Client: The target is 3-hydroxyacyl-[acyl-carrier-protein] dehydratase FabZ from Alphaproteobacteria: MTKPGEHEASANLSAILEAIPHRYPFLLIDRITEYVAYEHAVMLKNVTINEGFFQGHFPEHPVMPGVLVVEAMAQAAGVFAVRSIGKEGQDHIVYLMGLDSVRFRRPVVPGDQLWIRVEKQRIRENVWRVGATAEVDGERAAEAVLTAMIRHRDQWTEDG

The starting minibinder is: MSARELLERAIERHREEIERAAREEGVDIEEVLRLLRILLRGEDGDVSIKGSPRFFEKFFKIAKNILLDALAEVARER

The predicted pose of the binder on its target:
């Protein structure tokens, strides 16, 4: 029996796809490698030369834009939160509501493996404050604190 | 012209769009511009911004468009 936080690759991808709505070419998380509900998760993104934003980046050596690194961290936080509340595949939507303490420590380049750790800091109702870090080769590449809101699609009102 | 200078020009070309988004949300325009530069240039920063999901969706869309605009200009100058 596979413990939480350790998954076969195909099972991890399915869990990601059911937790967040992002799809090709903007799904930025490849695998969940560690997971403890309501505590933390670790996820992997393989950074390849074929990423859409690297087209045309010859003159100055390709570097993953910081905005995309933060977006990957936000996707990781979303997967972590939805999976923690046990609502994968149940049309929960994760919305970003805050971004604090954003820092970049080294460039992220094609060929890197970006290891993203997300950790709960606070939960109030359906709002999660999550600390996020991203590492390459054991070195800190980025960090941020994210505030996200989780809503079930069927709880959304139709009045405009 | 350097990639950095082209990025700043691209930021200026989209400045009104970012300022409008910030104003509509009631967030500090200077903090939004600071975050934009941190994300696009990869600089260290200690910026705190809270907003609606709609604001952040707009912000990241605009930031990505600025990035693409700047990269297209770099390609044309080669």
């Amino acid at each position: 029996m596979t413990k939480p936080g350790e998954h076969e690759a195909s099972a991890n991808l399915s869990a990601i796809l059911e937790a967040i709505p992002h799809r090709y070419p903007f799904l930025l998380i490849d695998r969940i490698t560690e997971y403890v509900a309501y505590e933390h998760a670790v996820m992997l993104k393989n950074v390849t030369i074929n990423e859409g934003f690297f087209q045309g980046h010859f003159p100055e050596h390709p570097v993953m834009p910081g905005v995309l690194v933060v977006e990957a961290m936000a996707q990781a936080a979303g997967v972590f939160a939805v999976r923690s509340i046990g609502k994968e595949g149940q049309d929960h939507i994760v919305y970003l509501m805050g971004l604090d303490s954003v820092r970049f420590r080294r460039p992220v380049v094609p060929g890197d493996q970006l290891w993203i750790r997300v950790e709960k800091q606070r939960i109030r109702e359906n709002v999660w404050r999550v600390g996020a870090t991203a590492e390459v080769d054991g070195e800190r590449a980025a960090e941020a604190v994210l505030t996200a809101m989780i809503r079930h699609r069927d709880q959304w009102t139709e009045d405009g | 012209m350097s990639a950095r200078e082209l990025l700043e020009r691209a930021i200026e070309r989209h400045r009104e769009e970012i300022e409008r988004a910030a104003r509509e949300e009631g967030v500090d325009i200077e903090e939004v511009l600071r975050l934009l530069r941190i994300l696009l240039r990869g600089e260290d920063g200690d910026v705190s911004i809270k907003g609606s999901p709609r604001f952040f969706e707009k912000f990241f869309k605009i930031a990505k468009n600025i990035l693409l605009d700047a990269l297209a200009e770099v390609a044309r100058e080669r």

Consultant: Every structure and binding outcome here comes from a computed prediction of the interface, not a measurement.

Client: The first trial edits the binder from I to L at position 38, V to A at 47 and I to L at 49. What happens?

Consultant: Predicted binding is stronger, so these edits carry forward. Binder L38 still rests against target V102 and F104, and binder L49 keeps its backbone hydrogen bond with target L99. Binder A47 now pairs with target V102 as well as S101. Better strand pairing may help, though no edit is isolated.

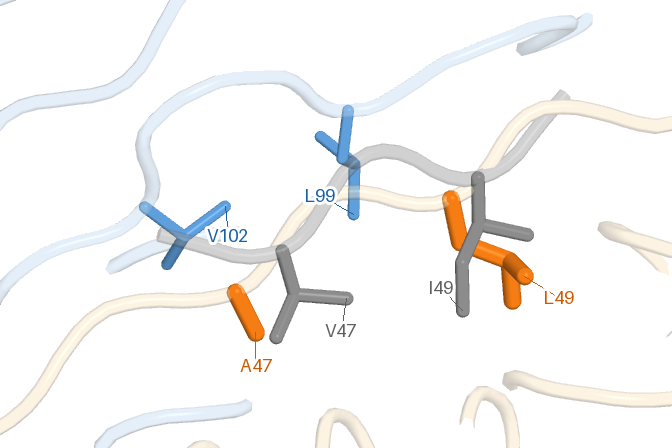
V to A at position 47 and I to L at 49, with old side chains gray, new ones orange and target L99 and V102 blue. Only one of the repeated predictions is pictured each time, with dashes for its possible hydrogen bonds; a bond that most other predictions lack is treated as absent in the text.

Client: What about D to L at position 46, L to V at 49 and L to E at 67?

Consultant: Predicted binding is much weaker. Binder position 46 shifts from target R103 to S101, while binder V49 keeps its backbone bond. Binder E67 gains a hydrogen bond to target H57 but puts charge against nonpolar target P65, a possible cost.

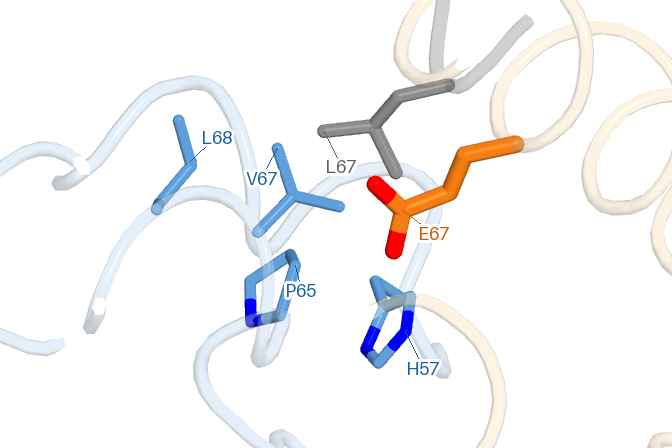
L to E at position 67, with target H57, P65, V67 and L68.

Client: And L to E at position 33, K to L at 64 and V to A at 74?

Consultant: These are predicted to weaken binding. Binder position 64 loses its salt bridge with target E71, and the smaller binder A74 no longer reaches target P59. Either loss could matter. Binder position 33 stays off the interface.

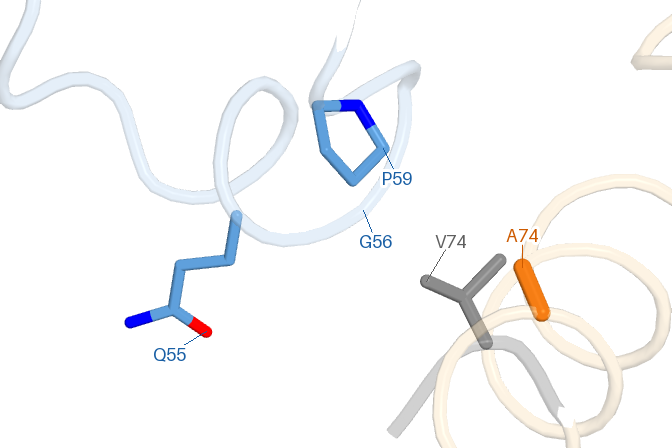
V to A at position 74, with target Q55, G56 and P59.

Client: How about A to E at position 3, D to E at 46 and L to E at 71?

Consultant: The trio is predicted to strengthen binding and joins the running best. Binder E3 stays against target F58 and adds a hydrogen bond to target H61. Binder E46 leaves target R103 to hydrogen-bond with target S101, and binder E71 touches target H57 as well as G56. Glutamate's reach toward polar partners plausibly helps.

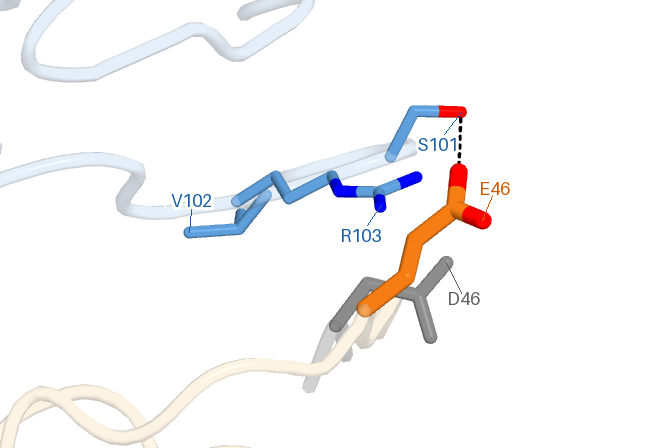
D to E at position 46, with target S101, V102 and R103.

Client: What follows from L to V at position 38, E to D at 46 and A to V at 47?

Consultant: Much weaker predicted binding. Binder positions 35 and 38 both lose target V102, suggesting valine is too short at 38. Binder D46 trades the hydrogen bond to target S101 for a salt bridge with target R103, while binder V47 preserves the strand pairing.

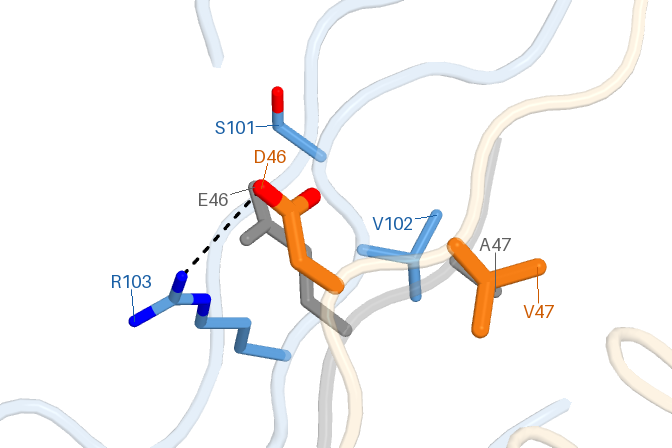
A to V at position 47 and E to D at 46, with target S101, V102 and R103.

Client: And R to K at position 54, K to H at 64 and E to R at 71?

Consultant: Predicted binding is about the same, so the running best stays. Binder position 54 has little contact to lose. Binder H64 gives up the salt bridge with target E71, while binder R71 hydrogen-bonds to the backbone of target G52, perhaps compensating.

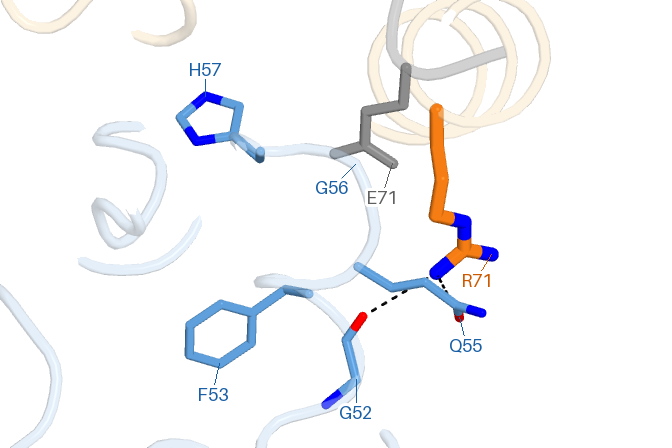
E to R at position 71, with target G52, Q55, G56 and H57.

Client: What about E to I at position 43, D to S at 44 and A to L at 63?

Consultant: Predicted binding is weaker. Binder loop residues I43 and S44 only graze target F104, while binder L63 settles against target V67. New backbone bonds appear, but binder E46 and A47 lose their bonds to target S101, which may outweigh the gains.

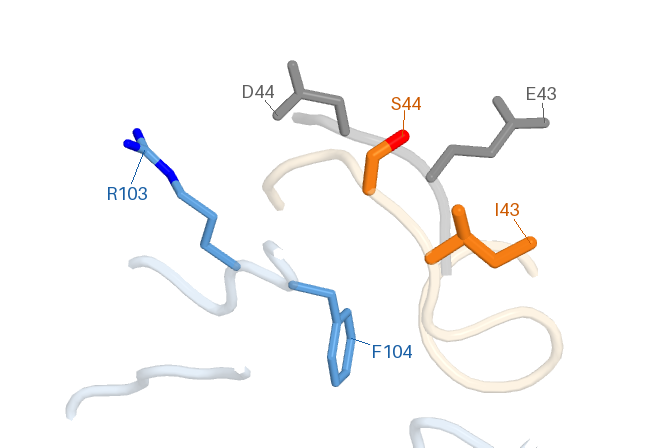
E to I at position 43 and D to S at 44, with target R103 and F104.

Client: How do L to Y at position 7, L to D at 40 and A to R at 47 fare?

Consultant: They are predicted to weaken binding greatly. Binder position 7 moves from target F58 to H57, binder D40 loses a light contact, and binder L35 leaves target V102. Binder R47 keeps the strand pairing, so lost hydrophobic packing is a likelier explanation.

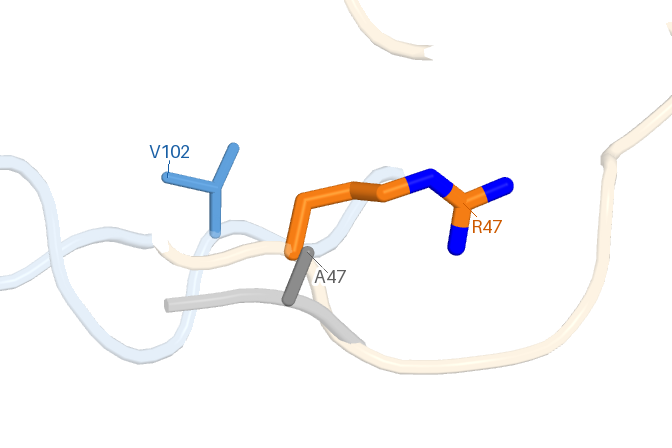
A to R at position 47, with target V102.

Client: And L to V at position 38 and E to D at 46, now with E to L at 71?

Consultant: Predicted binding is again much weaker. Binder L71 adds contact with target F53, but binder V38 loses target V102 and binder D46 loses target S101. The repeat casts suspicion on the shared pair without separating them.

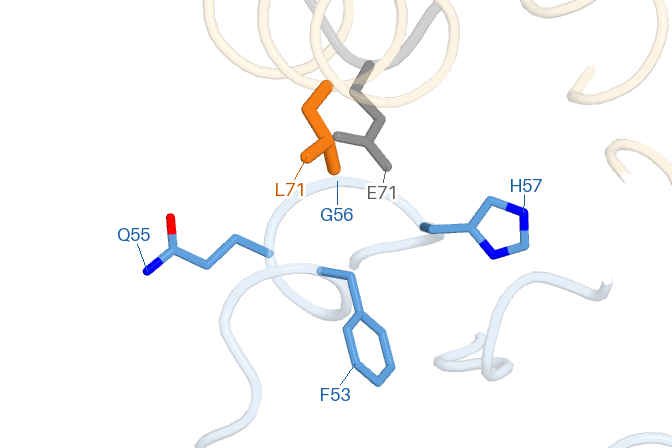
E to L at position 71, with target F53, Q55, G56 and H57.

Client: What of L to F at position 39, P to F at 53 and R to Y at 78?

Consultant: This trial is predicted to weaken binding. Binder F39 reaches more hydrophobic surface, including target V102, but binder L35 and L38 lose that residue, perhaps through crowding. Binder F53 keeps target Y95 and loses target M97 and W156. Binder Y78 gains target P59.

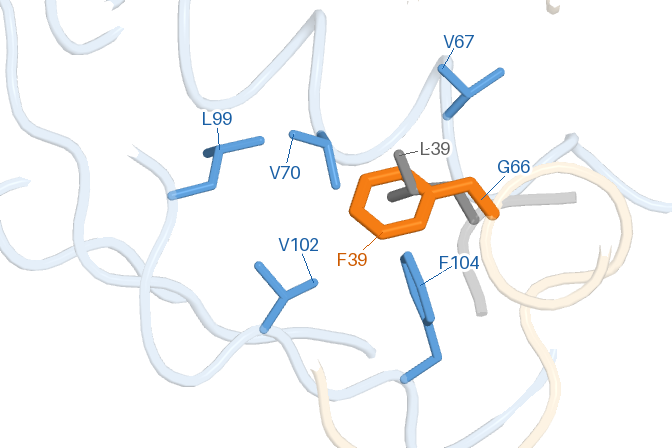
L to F at position 39, with target V67, V70, L99, V102 and F104.

Client: And L to Q at position 39, L to F at 67 and E to H at 71?

Consultant: Predicted binding is weaker. Binder Q39 hydrogen-bonds to target H57, abandoning backbone bonds with target G66 and V67 and the nonpolar surface nearby. Binder F67 and H71 gain bonds to target G56 and Q55 respectively, apparently too little to compensate.

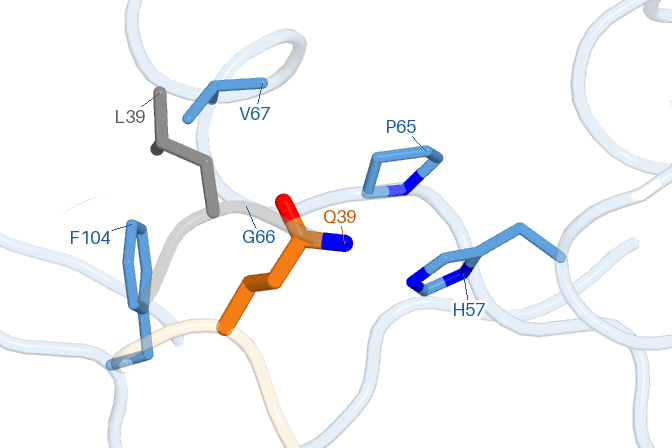
L to Q at position 39, the old binder overlaid on the new pose, with target H57, G66, V67 and F104.

Client: What about E to Q at position 3, L to Y at 67 and E to Q at 71?

Consultant: Predicted binding hardly changes, and the edits are not kept. Binder Q3 loses target H61, while binder Y67 hydrogen-bonds to the backbone of target F53 and binder Q71 moves onto target F58. Gains and losses may cancel.

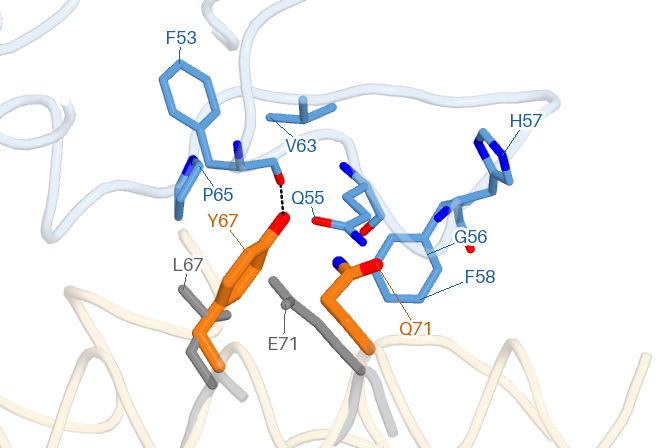
L to Y at position 67 and E to Q at 71, with target F53, H57, F58 and P65.

Client: How about P to W at position 53, E to Q at 71 and R to I at 78?

Consultant: Together they are predicted to weaken binding. Binder Q71 bonds to target G52 and Q55, and binder I78 meets target P59. However, binder W53 exchanges target M97 and W156 for M149, suggesting compact proline fits this helix start better.

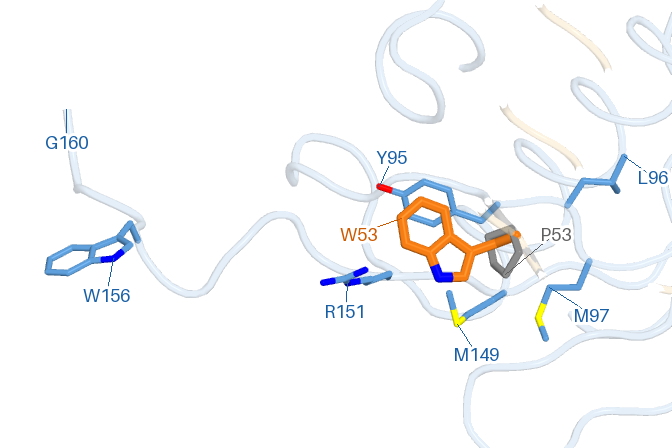
P to W at position 53, with target Y95, M97, M149 and W156.

Client: And L to M at position 49, P to M at 53 and F to W at 60?

Consultant: Predicted binding is far weaker. Binder M49 keeps its backbone bond, and binder W60 even adds a hydrogen bond to target E71. Binder M53 loses target W156 and binder E3 packs less against target H61, but the contacts don't explain so large a drop.

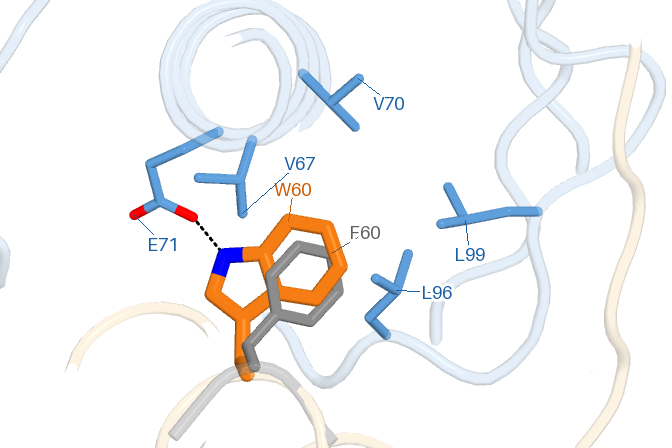
F to W at position 60, with target V67, V70, E71, L96 and L99.

Client: What comes of E to K at position 43, P to L at 53 and F to N at 60?

Consultant: They are predicted to weaken binding sharply. Small, polar binder N60 loses the hydrophobic patch of target V67, L96 and L99, a likely cost. Binder L53 also loses target W156, and binder K43 merely brushes target F104.

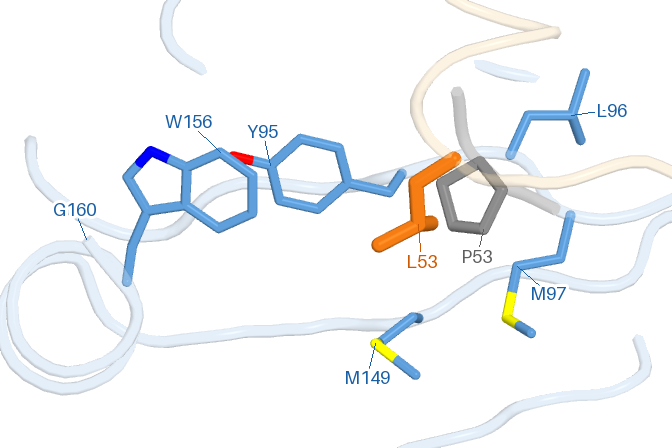
P to L at position 53, with target Y95, M97, M149 and W156.

Client: And G to Q at position 45, S to R at 48 and K to V at 64?

Consultant: Predicted binding is much weaker. Binder R48 gains a salt bridge with target D100 but loses serine's bond to the backbone of target S101, and binder V64 cannot bridge to target E71. Binder Q45 keeps the same faint contacts, though replacing glycine might strain the loop.

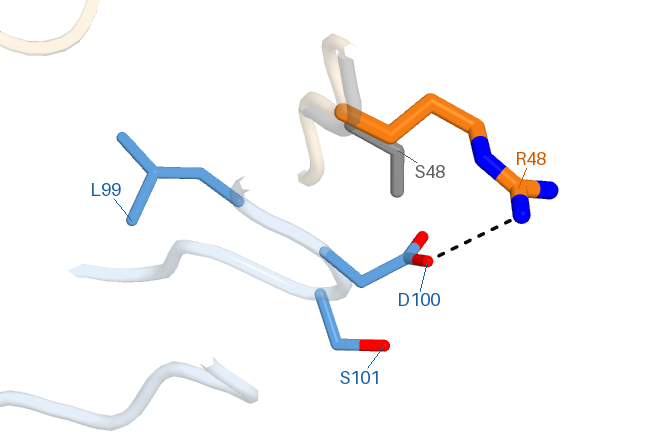
S to R at position 48, with target L99, D100 and S101.

Client: What about G to R at position 42, E to D at 46 and F to M at 56?

Consultant: Predicted binding is essentially unchanged, leaving the running best in place. Binder M56 keeps most of phenylalanine's hydrophobic contacts, and binder R42 only skims the target. Binder D46 touches target S101 and R103 without the hydrogen bond, hinting that binder V38 is the costlier member of the earlier pair.

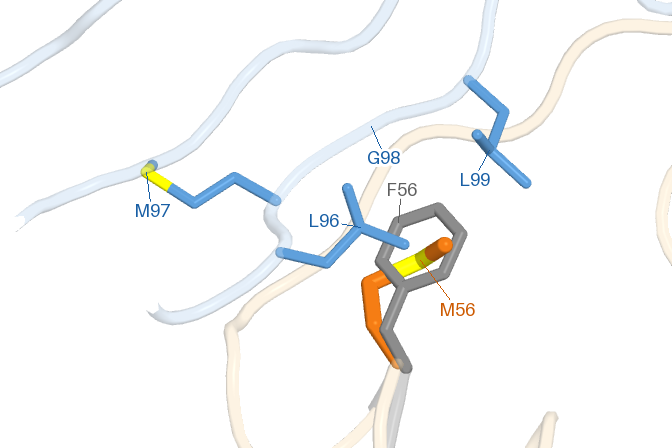
F to M at position 56, with target L96, M97, G98 and L99.

Client: Which design is best overall?

Consultant: The one carrying the edits of the first and fourth trials, with far stronger predicted binding than the start: MSERELLERAIERHREEIERAAREEGVDIEEVLRLLRLLLRGEDGEASLKGSPRFFEKFFKIAKNILLDAEAEVARER

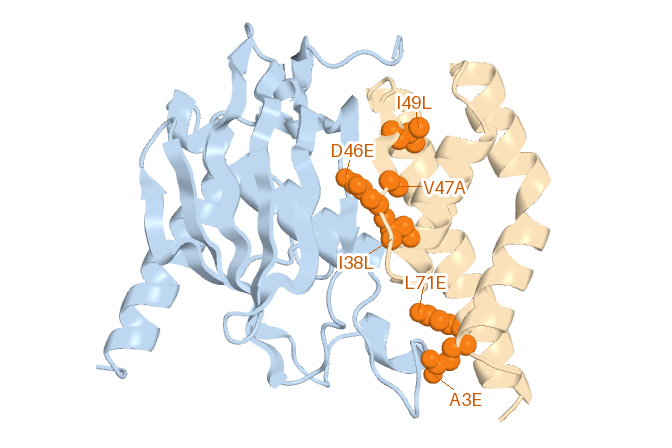
The final complex, target pale blue and binder pale orange, with side chains that differ from the start as orange spheres.

Client: What does this target want from a binder?

Consultant: The predictions favor a binder strand, with A47, S48 and L49, paired along target L99 to V102 and flanked by fitted hydrophobic side chains. Binder leucines 35, 38 and 39 cover target V67, V70, V102 and F104. Binder P53 meets target Y95, M97 and W156, while binder F56 and F60 cover target L96 and L99, with methionine apparently tolerated at 56.

At the rim, they favor binder glutamates 3, 46 and 71 near target H61, S101 and H57 respectively, and binder K64 opposite target E71, though some polar alternatives come out level. Since the edits come in groups, the cautions are inferences: in the binder, avoid shortening 38, making 39 or 60 polar or bulkier, enlarging 48 or 53, and making 64 nonpolar.